# Side-chain replacements in a nanobody designed against a Spirosoma DUF4890 domain-containing protein

The target was a DUF4890 domain-containing protein from Spirosoma, possibly a single domain of it: MGRHRGMQPYQAADPTTRAQRMTDQMAKQLSLDEATSKKVYDLTLARAQKVDAIQKGTDDNKAKNQALKANADEFKSKLKGILTPDQFTKFESMRGRMGRGRGNSGPDGDKDSKDQK

The starting nanobody (both chains are numbered sequentially, with no antibody scheme): QVQLQESGGGLVQAGGSLRLSCTVSGRLSVSSVLGWFRQAAGKGREFVAAMQWIIEKTYHTDSVKGRFTISKDSAKNTMYLQMNSLKPEDTAVYYCAHTSDSSSPFDPASYDNWGQGTQVTVSS

This is the structural model for those sequences.
């Protein structure tokens, strides 16, 4: 009897569920109306389906990573055409926050320090 | 909180038509599904049709497919069930209901908010 038990789902595999959850999160965070939410959902579903197709393919990991990056870039480009400029700026800010809070004690930072009182 | 109110039920002869309405209030998300269920005397609630409100994906049980059509009017926040070619077996109290879980549109236990119901009686 095999001991492999990796088949218990936790909701990660269904692209429709992933797209709906992401769209609802974006709609809440960016205050999207119904029409915009539908457009964002269509785009987010297409992205999620392409991720799954890339992962199922036979390419090596380097090629897969490049394709995933291209897919993410295409999503961002199309999203910019759907959102208002303010919504897109906020979307960009939300994605950038995950890297905030790490140390920034780089020794070669610009040392143009100004004394201020 | 989503609130629902049905109307449009009544008595109709077999072969006839009725249109049910469900007026919706409250905030809906892309995951929100509005469903029609029916309960005949002495039976549990059974799935009839549903619509995922924003994306407009629809579902019908096999016994009503081709006879019943679900639609919406977003300006009036109203979902409709157009029932054609009605049969005595369609006699029931019809309910509209809401869930924010689009993965189980067929299961009445997945729905959080329910209307009061409207009686449809189809005579032979």
């Amino acid at each position: 009897m095999g001991r492999h038990r990796g088949m218990q789902p936790y909701q990660a595999a269904d692209p429709t569920t992933r797209a709906q959850r992401m769209t609802d999160q974006m709609a809440k965070q960016l205050s999207l109306d119904e029409a915009t939410s539908k457009k964002v959902y269509d785009l987010t579903l297409a992205r999620a389906q392409k991720v799954d197709a890339i992962q199922k393919g036979t390419d090596d990991n380097k090629a897969k990573n490049q394709a995933l990056k291209a897919n993410a870039d295409e999503f961002k480009s199309k999203l910019k055409g759907i959102l208002t400029p303010d919504q897109f700026t906020k979307f960009e800010s939300m994605r950038g926050r995950m890297g905030r809070g790490r140390g920034n004690s780089g020794p070669d930072g610009d040392k143009d320090s100004k004394d201020q009182k | 909180q989503v609130q629902l109110q049905e109307s449009g039920g009544g008595l109709v002869q077999a072969g006839g038509s009725l249109r049910l309405s469900c007026t919706v209030s409250g905030r809906l998300s892309v995951s929100s599904v509005l469903g029609w269920f029916r309960q005949a005397a002495g039976k549990g609630r059974e799935f009839v049709a549903a619509m995922q409100w924003i994306i407009e994906k629809t579902y019908h049980t096999d016994s009503v497919k081709g006879r019943f059509t679900i639609s919406k009017d977003s300006a009036k926040n109203t979902m409709y069930l157009q029932m054609n070619s009605l049969k005595p077996e369609d006699t029931a109290v019809y309910y509209c209901a809401h869930t924010s879980d689009s993965s189980s549109p067929f299961d009445p236990a997945s729905y959080d908010n329910w209307g009061q119901g409207t009686q449809v009686t189809v005579s032979s």

All structures and effects described here came from computation, and none was measured in an experiment.

## Step 1: Trp53His + Ile54Asp

The double replacement Trp53His + Ile54Asp, in the binder's CDR2, was predicted to be deleterious, so the starting design remained the parent sequence. In that design, Trp53 made a hydrogen bond to the target's Glu34, and Ile54 rested against Glu34 and Lys38. The variant could not be placed reliably on the target, so its contacts were unknown.

Glutamate and lysine are charged at their tips, but their hydrocarbon stems can support a nonpolar neighbour. Aspartate would offer those stems little and would bring a negative charge close to Glu34, while histidine might not reach as far as tryptophan. Either replacement, or both, could have been responsible.

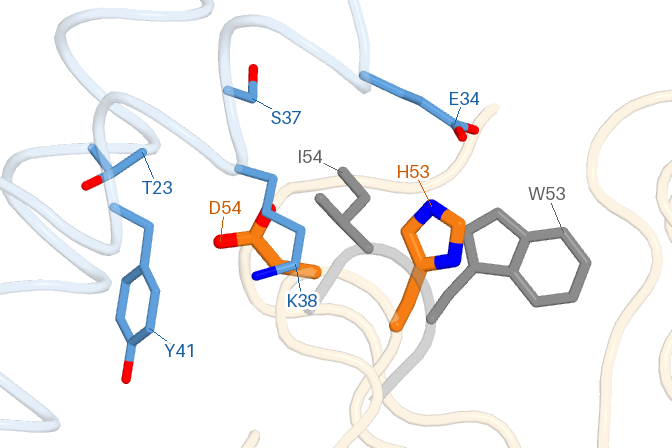
Trp53His + Ile54Asp laid onto the earlier pose near the target's Glu34 and Lys38, with old side chains in gray, new ones in orange and target residues in blue. Here and below, any dashes link polar atoms that lie close in one sampled model; the text counts only contacts that most of the models share.

## Step 2: Ile54Leu

On its own, Ile54Leu was also predicted to be deleterious and was dropped. The binder's packing against the target's Glu34 and Lys38 gave way to a model with no dependable binding position.

Leucine has the same atoms as isoleucine and is about as hydrophobic, but it branches one carbon farther from the backbone. The result suggested that this spot on the target helix was sensitive to shape, and that nonpolar character alone was not enough.

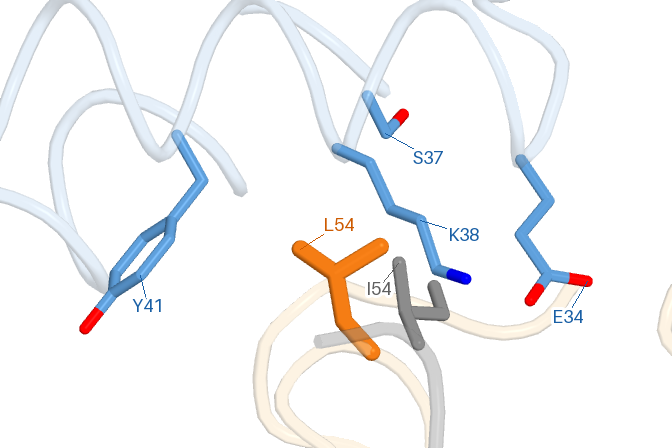
Ile54Leu beside the target's Glu34, Ser37, Lys38 and Tyr41.

## Step 3: Ile55Ser

A deleterious effect was predicted for Ile55Ser, one position along CDR2, and the parent sequence was kept. The binder's Ile55 had lain against the target's Tyr41, whereas the serine variant had no trustworthy pose.

A tyrosine ring offers a broad surface for an aliphatic side chain to cover. Serine is both smaller and more polar than isoleucine, so it probably left much of that surface bare.

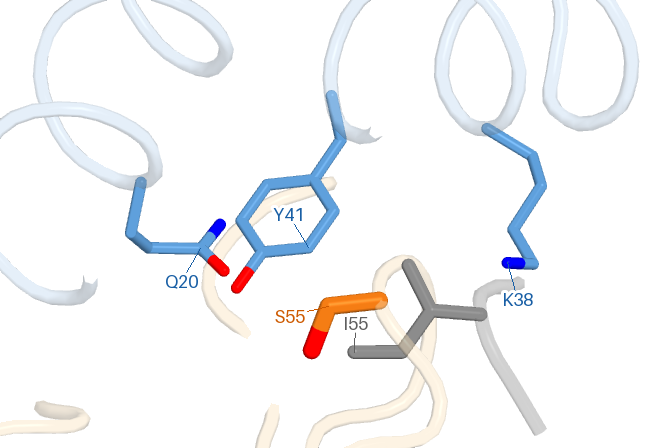
Ile55Ser with the target's Gln20, Lys38 and Tyr41.

## Step 4: Ile55Asn

Ile55Asn was likewise predicted to be deleterious and was not carried forward. Once more, the binder's contact with the target's Tyr41 was exchanged for an uncertain placement.

Asparagine is closer to isoleucine in size than serine is, yet the extra bulk did not rescue the design. An amide pays a price for leaving water unless it finds hydrogen-bond partners. Together, the two replacements suggested that position 55 needed a nonpolar surface.

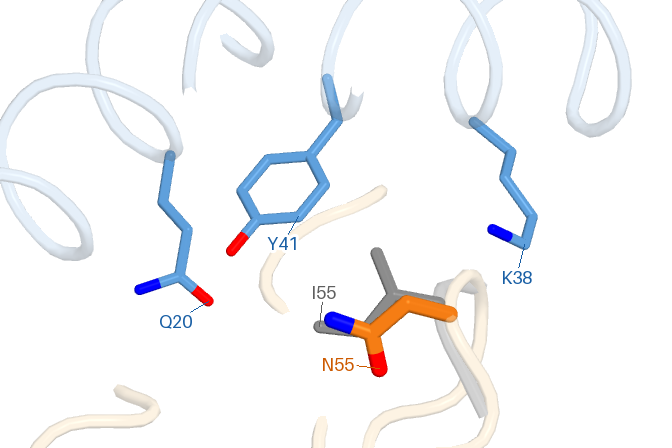
Ile55Asn superimposed on the earlier pose, near the target's Gln20, Lys38 and Tyr41.

## Step 5: Ser110Arg

Ser110Arg, in the binder's CDR3, was predicted to be beneficial, and this variant became the parent sequence. Neither the serine nor the arginine made a consistent contact with the target, so the contacts did not explain the gain. An indirect effect on the loop's conformation or the binder's overall charge was possible, but remained a guess.

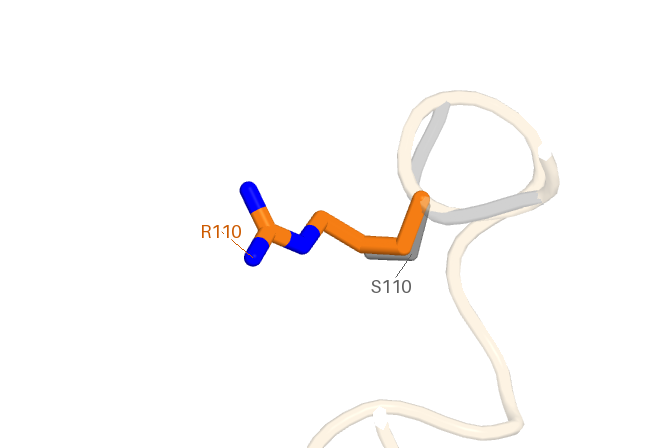
Ser110Arg, with the old binder laid onto the new pose and no target residue close enough to be drawn.

## Step 6: Val30Asn

The prediction for Val30Asn, in CDR1, was strongly deleterious, and the binder kept its valine. Val30 had nestled among the target's Gln20, Thr23 and Tyr41, with a backbone hydrogen bond to Asp24. With asparagine there, no convincing complex emerged.

Valine's compact, nonpolar side chain touched residues from two helical stretches of the target at once. A polar amide was probably a poor fit for so enclosed a place. Asparagine has the same backbone groups, but the bond to Asp24 may have relied on the side chain being properly seated.

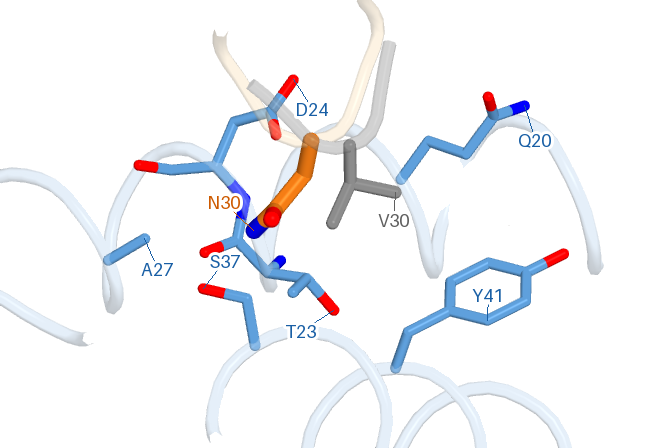
Val30Asn laid onto the earlier pose among the target's Gln20, Thr23, Asp24 and Tyr41.

## Step 7: Ile55Leu + Ser100Gln

Together, Ile55Leu in CDR2 and Ser100Gln in CDR3 were predicted to be beneficial, and both entered the parent sequence. Leu55 covered the target's Tyr41, as isoleucine had. Gln100 just brushed the target's Asp24, where serine had made no lasting contact. Elsewhere, the binder's Arg27 gained a hydrogen bond to the backbone of the target's Leu32, while the binder's Gln52 lost its bond to the target's Gln20.

Leucine preserved the nonpolar surface that serine and asparagine had lacked, and glutamine gave CDR3 a longer reach. The changes elsewhere hinted that the binder had settled a little differently. Neither replacement was tested alone, so the credit could not be divided.

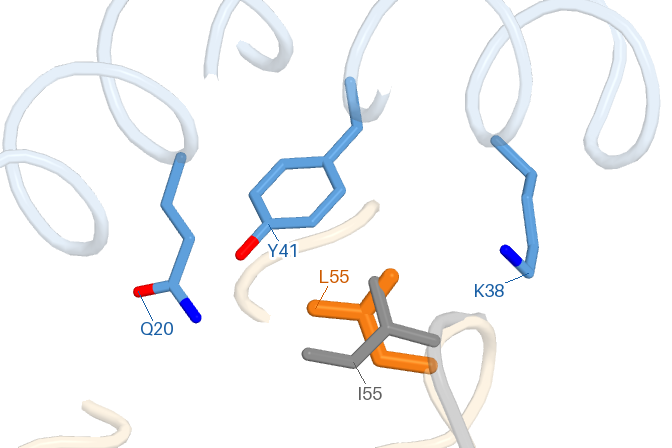
Ile55Leu next to the target's Gln20, Lys38 and Tyr41.

## Step 8: Leu28Thr + Leu55Ile

Combining Leu28Thr in CDR1 with the reversion Leu55Ile was predicted to be highly deleterious, and both leucines stayed. The binder's Leu28 had no regular target partner, and Thr28 only grazed the target's Glu34. Ile55 lay against Gln20 as well as Tyr41. The binder's Gln52 regained its hydrogen bond to Gln20, but its Arg27 let go of the target backbone at Ala27 and Leu32.

This largely reversed the exchange seen in step 7, which suggested that the Arg27 bonds were worth more than the Gln52 bond. Isoleucine may have shifted the binder, or threonine may have reshaped CDR1 right beside Arg27. The pair did not distinguish these possibilities.

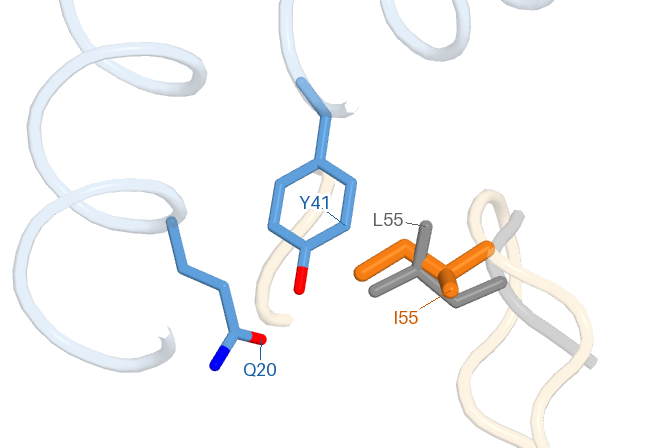
Leu55Ile alongside the target's Gln20 and Tyr41.

## Step 9: Ser31Asn + Gln52Glu

Ser31Asn in CDR1 plus Gln52Glu in CDR2 came out as neutral in the prediction, which left the parent sequence in place. The binder's Ser31 had been hydrogen-bonded to the target's Asp24 through both backbone and side chain, and Gln52 had only skimmed Gln20. In the variant, the nanobody adopted a different pose, with Asn31 lightly touching the target's Met22 and Glu52 lacking a stable partner.

The similar outcome therefore described another way of sitting on the target. It was no evidence that the original interface tolerated either replacement.

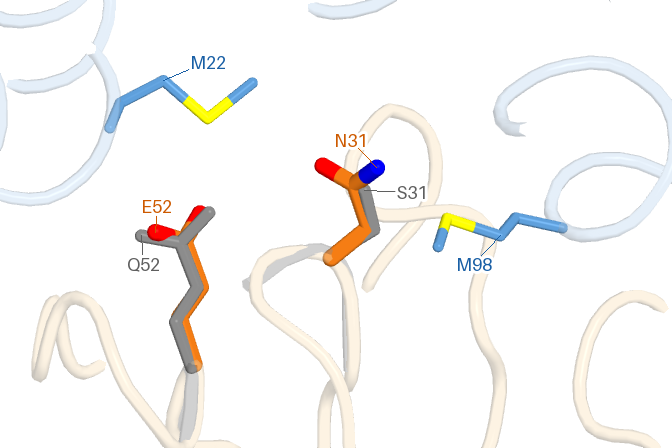
Ser31Asn + Gln52Glu near the target's Met22 and Met98, with the old binder laid onto the new pose.

## Step 10: Ile54Tyr

Ile54Tyr was predicted to have a large deleterious effect and was discarded. The binder's isoleucine had fitted against the target's Glu34 and Lys38, but the tyrosine variant found no reliable position.

In principle, tyrosine can lie along a lysine stem or donate a hydrogen bond to glutamate. Here its long, rigid ring was probably too much to accommodate. As with leucine in step 2, the site seemed to prefer isoleucine's particular shape.

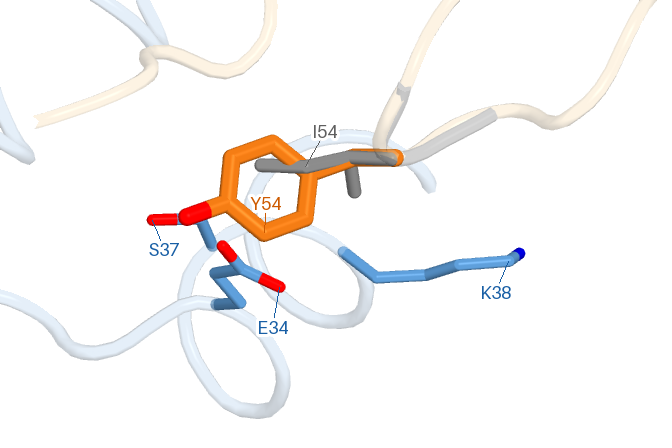
Ile54Tyr superimposed on the earlier pose, beside the target's Glu34, Ser37 and Lys38.

## Step 11: Ser31Arg

For Ser31Arg, the predicted effect was markedly deleterious, so serine was retained. Arg31 leaned on the target's Gln20 and Asp24 and formed a salt bridge with Asp24, in place of serine's hydrogen bonds. The binder's Lys72 also gained a salt bridge, and its Ser74 a hydrogen bond, to the target's Glu34. However, the binder's Val30 lost its backbone bond to Asp24 and its contact with the target's Ser37, and Arg27 lost its bond to the Leu32 backbone.

Arginine opposite aspartate looks attractive on charge alone. Making room for so long a side chain apparently displaced CDR1, and the new salt bridges did not make up for the close fit that was lost.

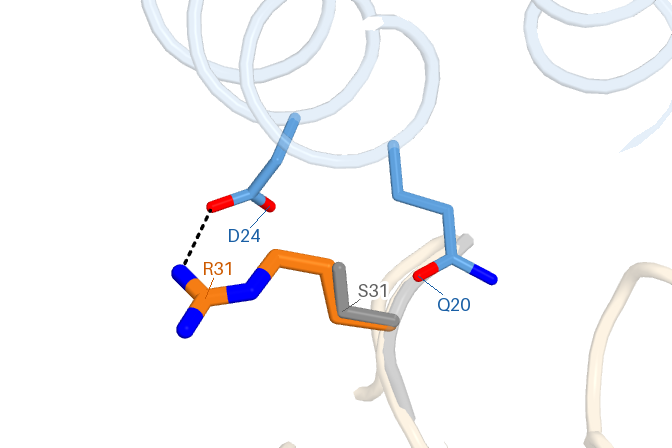
Ser31Arg facing the target's Gln20 and Asp24.

## Step 12: Leu55Gly

Leu55Gly was predicted to be severely deleterious, and the parent sequence was unchanged. Without the binder's leucine against the target's Tyr41, the placement of the nanobody became uncertain.

Glycine removes the side chain altogether and makes a loop more flexible. Both could have mattered, although the earlier serine and asparagine results pointed to lost nonpolar packing as the common cause.

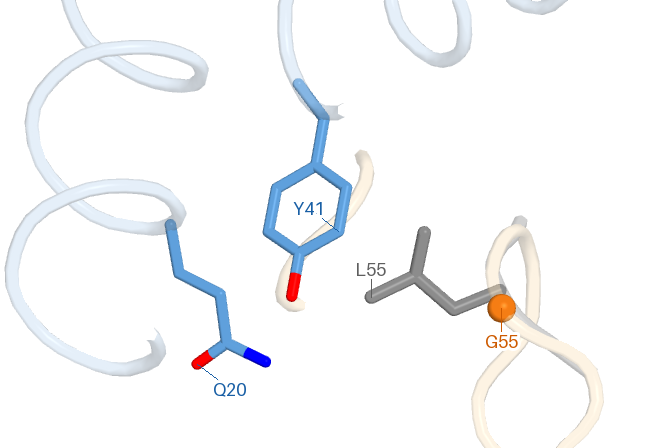
Leu55Gly laid onto the earlier pose near the target's Gln20 and Tyr41.

## Step 13: Ser31Asn

Taken alone, Ser31Asn was predicted to be strongly deleterious and was rejected. The binder's Ser31 had held the target's Asp24 through its hydroxyl and backbone, whereas the asparagine variant yielded no credible pose.

Asparagine can donate hydrogen bonds too, but its donor sits farther out on a bulkier group. Like the arginine result, this suggested that only a short side chain let the CDR1 backbone approach Asp24. The neutral outcome in step 9 had evidently depended on Gln52Glu being present as well, perhaps through the different pose.

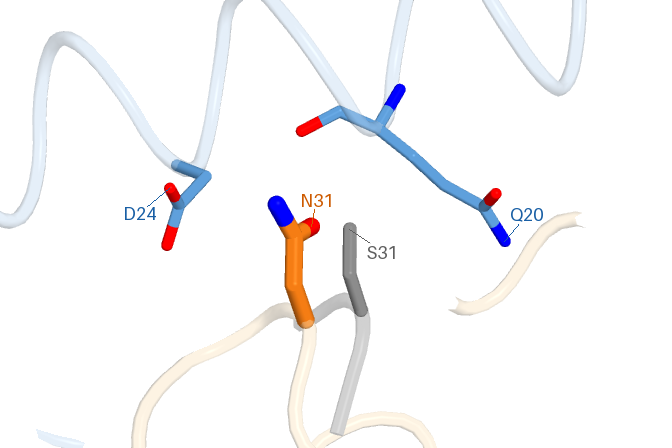
Ser31Asn with the target's Gln20 and Asp24.

## Step 14: Arg27Ile + Val30Leu

The CDR1 pair Arg27Ile + Val30Leu was predicted to be very deleterious, and neither replacement was kept. The binder's Arg27 had bonded to the target backbone at Ala27 and Leu32. Val30 had packed among the target's Gln20, Thr23, Ser37 and Tyr41 while its backbone bonded to Asp24. The variant could not be positioned with confidence.

An isoleucine side chain cannot donate hydrogen bonds, and leucine may have overfilled the space that valine occupied. With both changed at once, their separate costs were unknown.

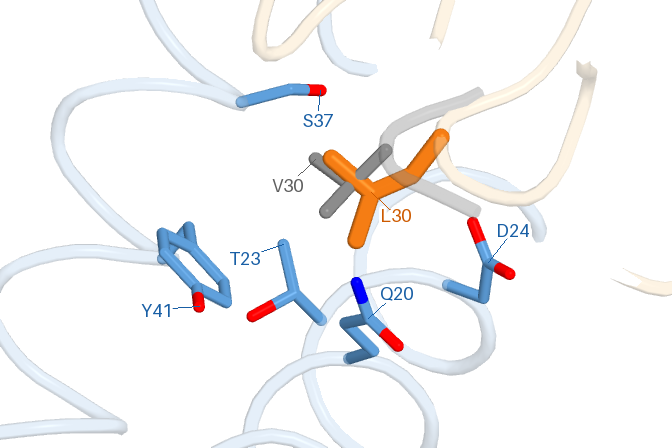
Val30Leu amid the target's Gln20, Thr23, Asp24, Ser37 and Tyr41.

## Step 15: Leu55Val

Leu55Val was predicted to be deleterious, leaving leucine in the parent sequence. Valine still packed against the target's Tyr41. However, the binder's Arg27 lost its hydrogen bonds to the target backbone at Ala27 and Leu32, and its Val30 lost contact with Ser37.

The same Arg27 bonds had disappeared in step 8, when position 55 held isoleucine. Valine and isoleucine both branch next to the backbone, so leucine's shape may have set the binder against Tyr41 at an angle that better suited CDR1.

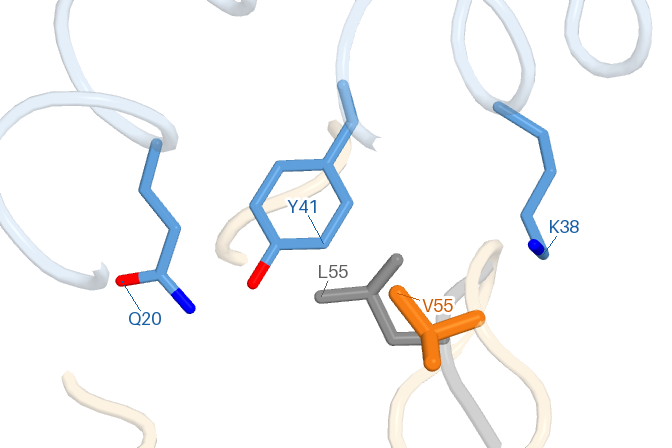
Leu55Val close to the target's Gln20, Lys38 and Tyr41.

## Step 16: Ser29Tyr

Ser29Tyr, in CDR1, was predicted to be beneficial and was taken into the parent sequence. The binder's Ser29 had made a hydrogen bond to the target's Asp24. Tyrosine instead lay across the target's Asp24, Ala27 and Lys28, and the binder's Gln100 gained a hydrogen bond to Asp24.

The alanine methyl and the lysine stem probably gave the ring a good surface on the side of the helix. The binder thus added packing while Gln100 took over as a polar partner for Asp24.

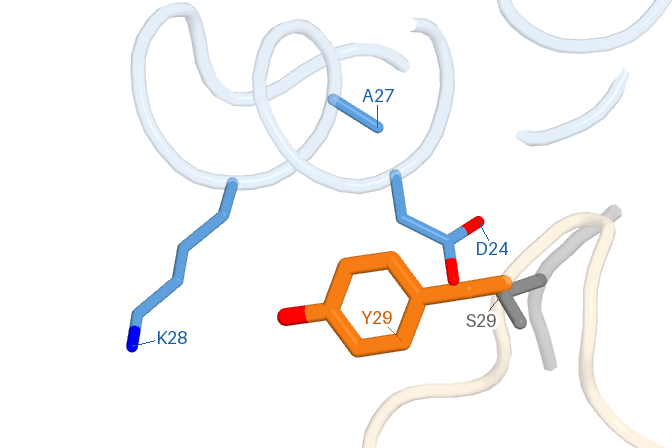
Ser29Tyr against the target's Asp24, Ala27 and Lys28.

## What the predictions favored

The best design came from step 16 and carried Ser29Tyr + Ile55Leu + Ser100Gln + Ser110Arg. It was predicted to be far better than the start, with a confidently modelled interface.

Its sequence was: QVQLQESGGGLVQAGGSLRLSCTVSGRLYVSSVLGWFRQAAGKGREFVAAMQWILEKTYHTDSVKGRFTISKDSAKNTMYLQMNSLKPEDTAVYYCAHTQDSSSPFDPARYDNWGQGTQVTVSS

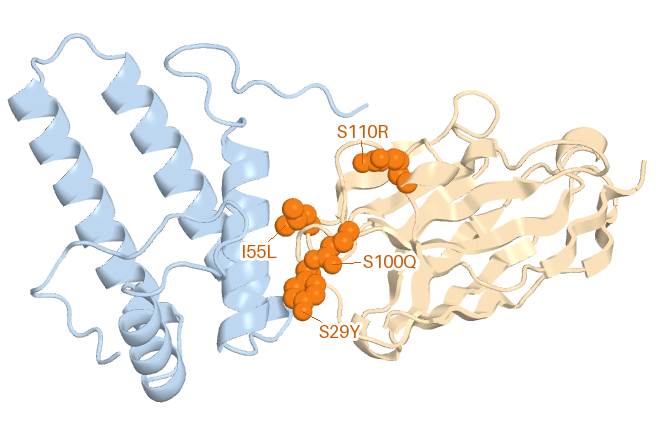
The whole final complex, with the target in pale blue, the binder in pale orange and the side chains that differ from the start as orange spheres.

The predictions favored a close fit of CDR1 around the target's Asp24. That meant a small nonpolar valine at binder position 30, among Gln20, Thr23, Ser37 and Tyr41, and a short hydrogen-bonding serine at 31. Position 29 had room for an aromatic ring over the target's Ala27 and Lys28. Better designs also kept the binder's Arg27 bonded to the target backbone, although that residue was never replaced alone.

In CDR2, the models preferred shaped aliphatic side chains: isoleucine at 54 against the target's Glu34 and Lys38, and leucine at 55 against Lys38 and Tyr41. The binder's Trp53 packed on and bonded to Glu34, while in CDR3, Gln100 and Ser102 bonded to Asp24 and Gln20 respectively. The individual worth of these three residues was not isolated, and the benefit of Arg110 remained unexplained.

The predictions argued against polar side chains at binder positions 30 and 55, shortening 55, changing the shape of 54, and enlarging 31, even to gain a salt bridge.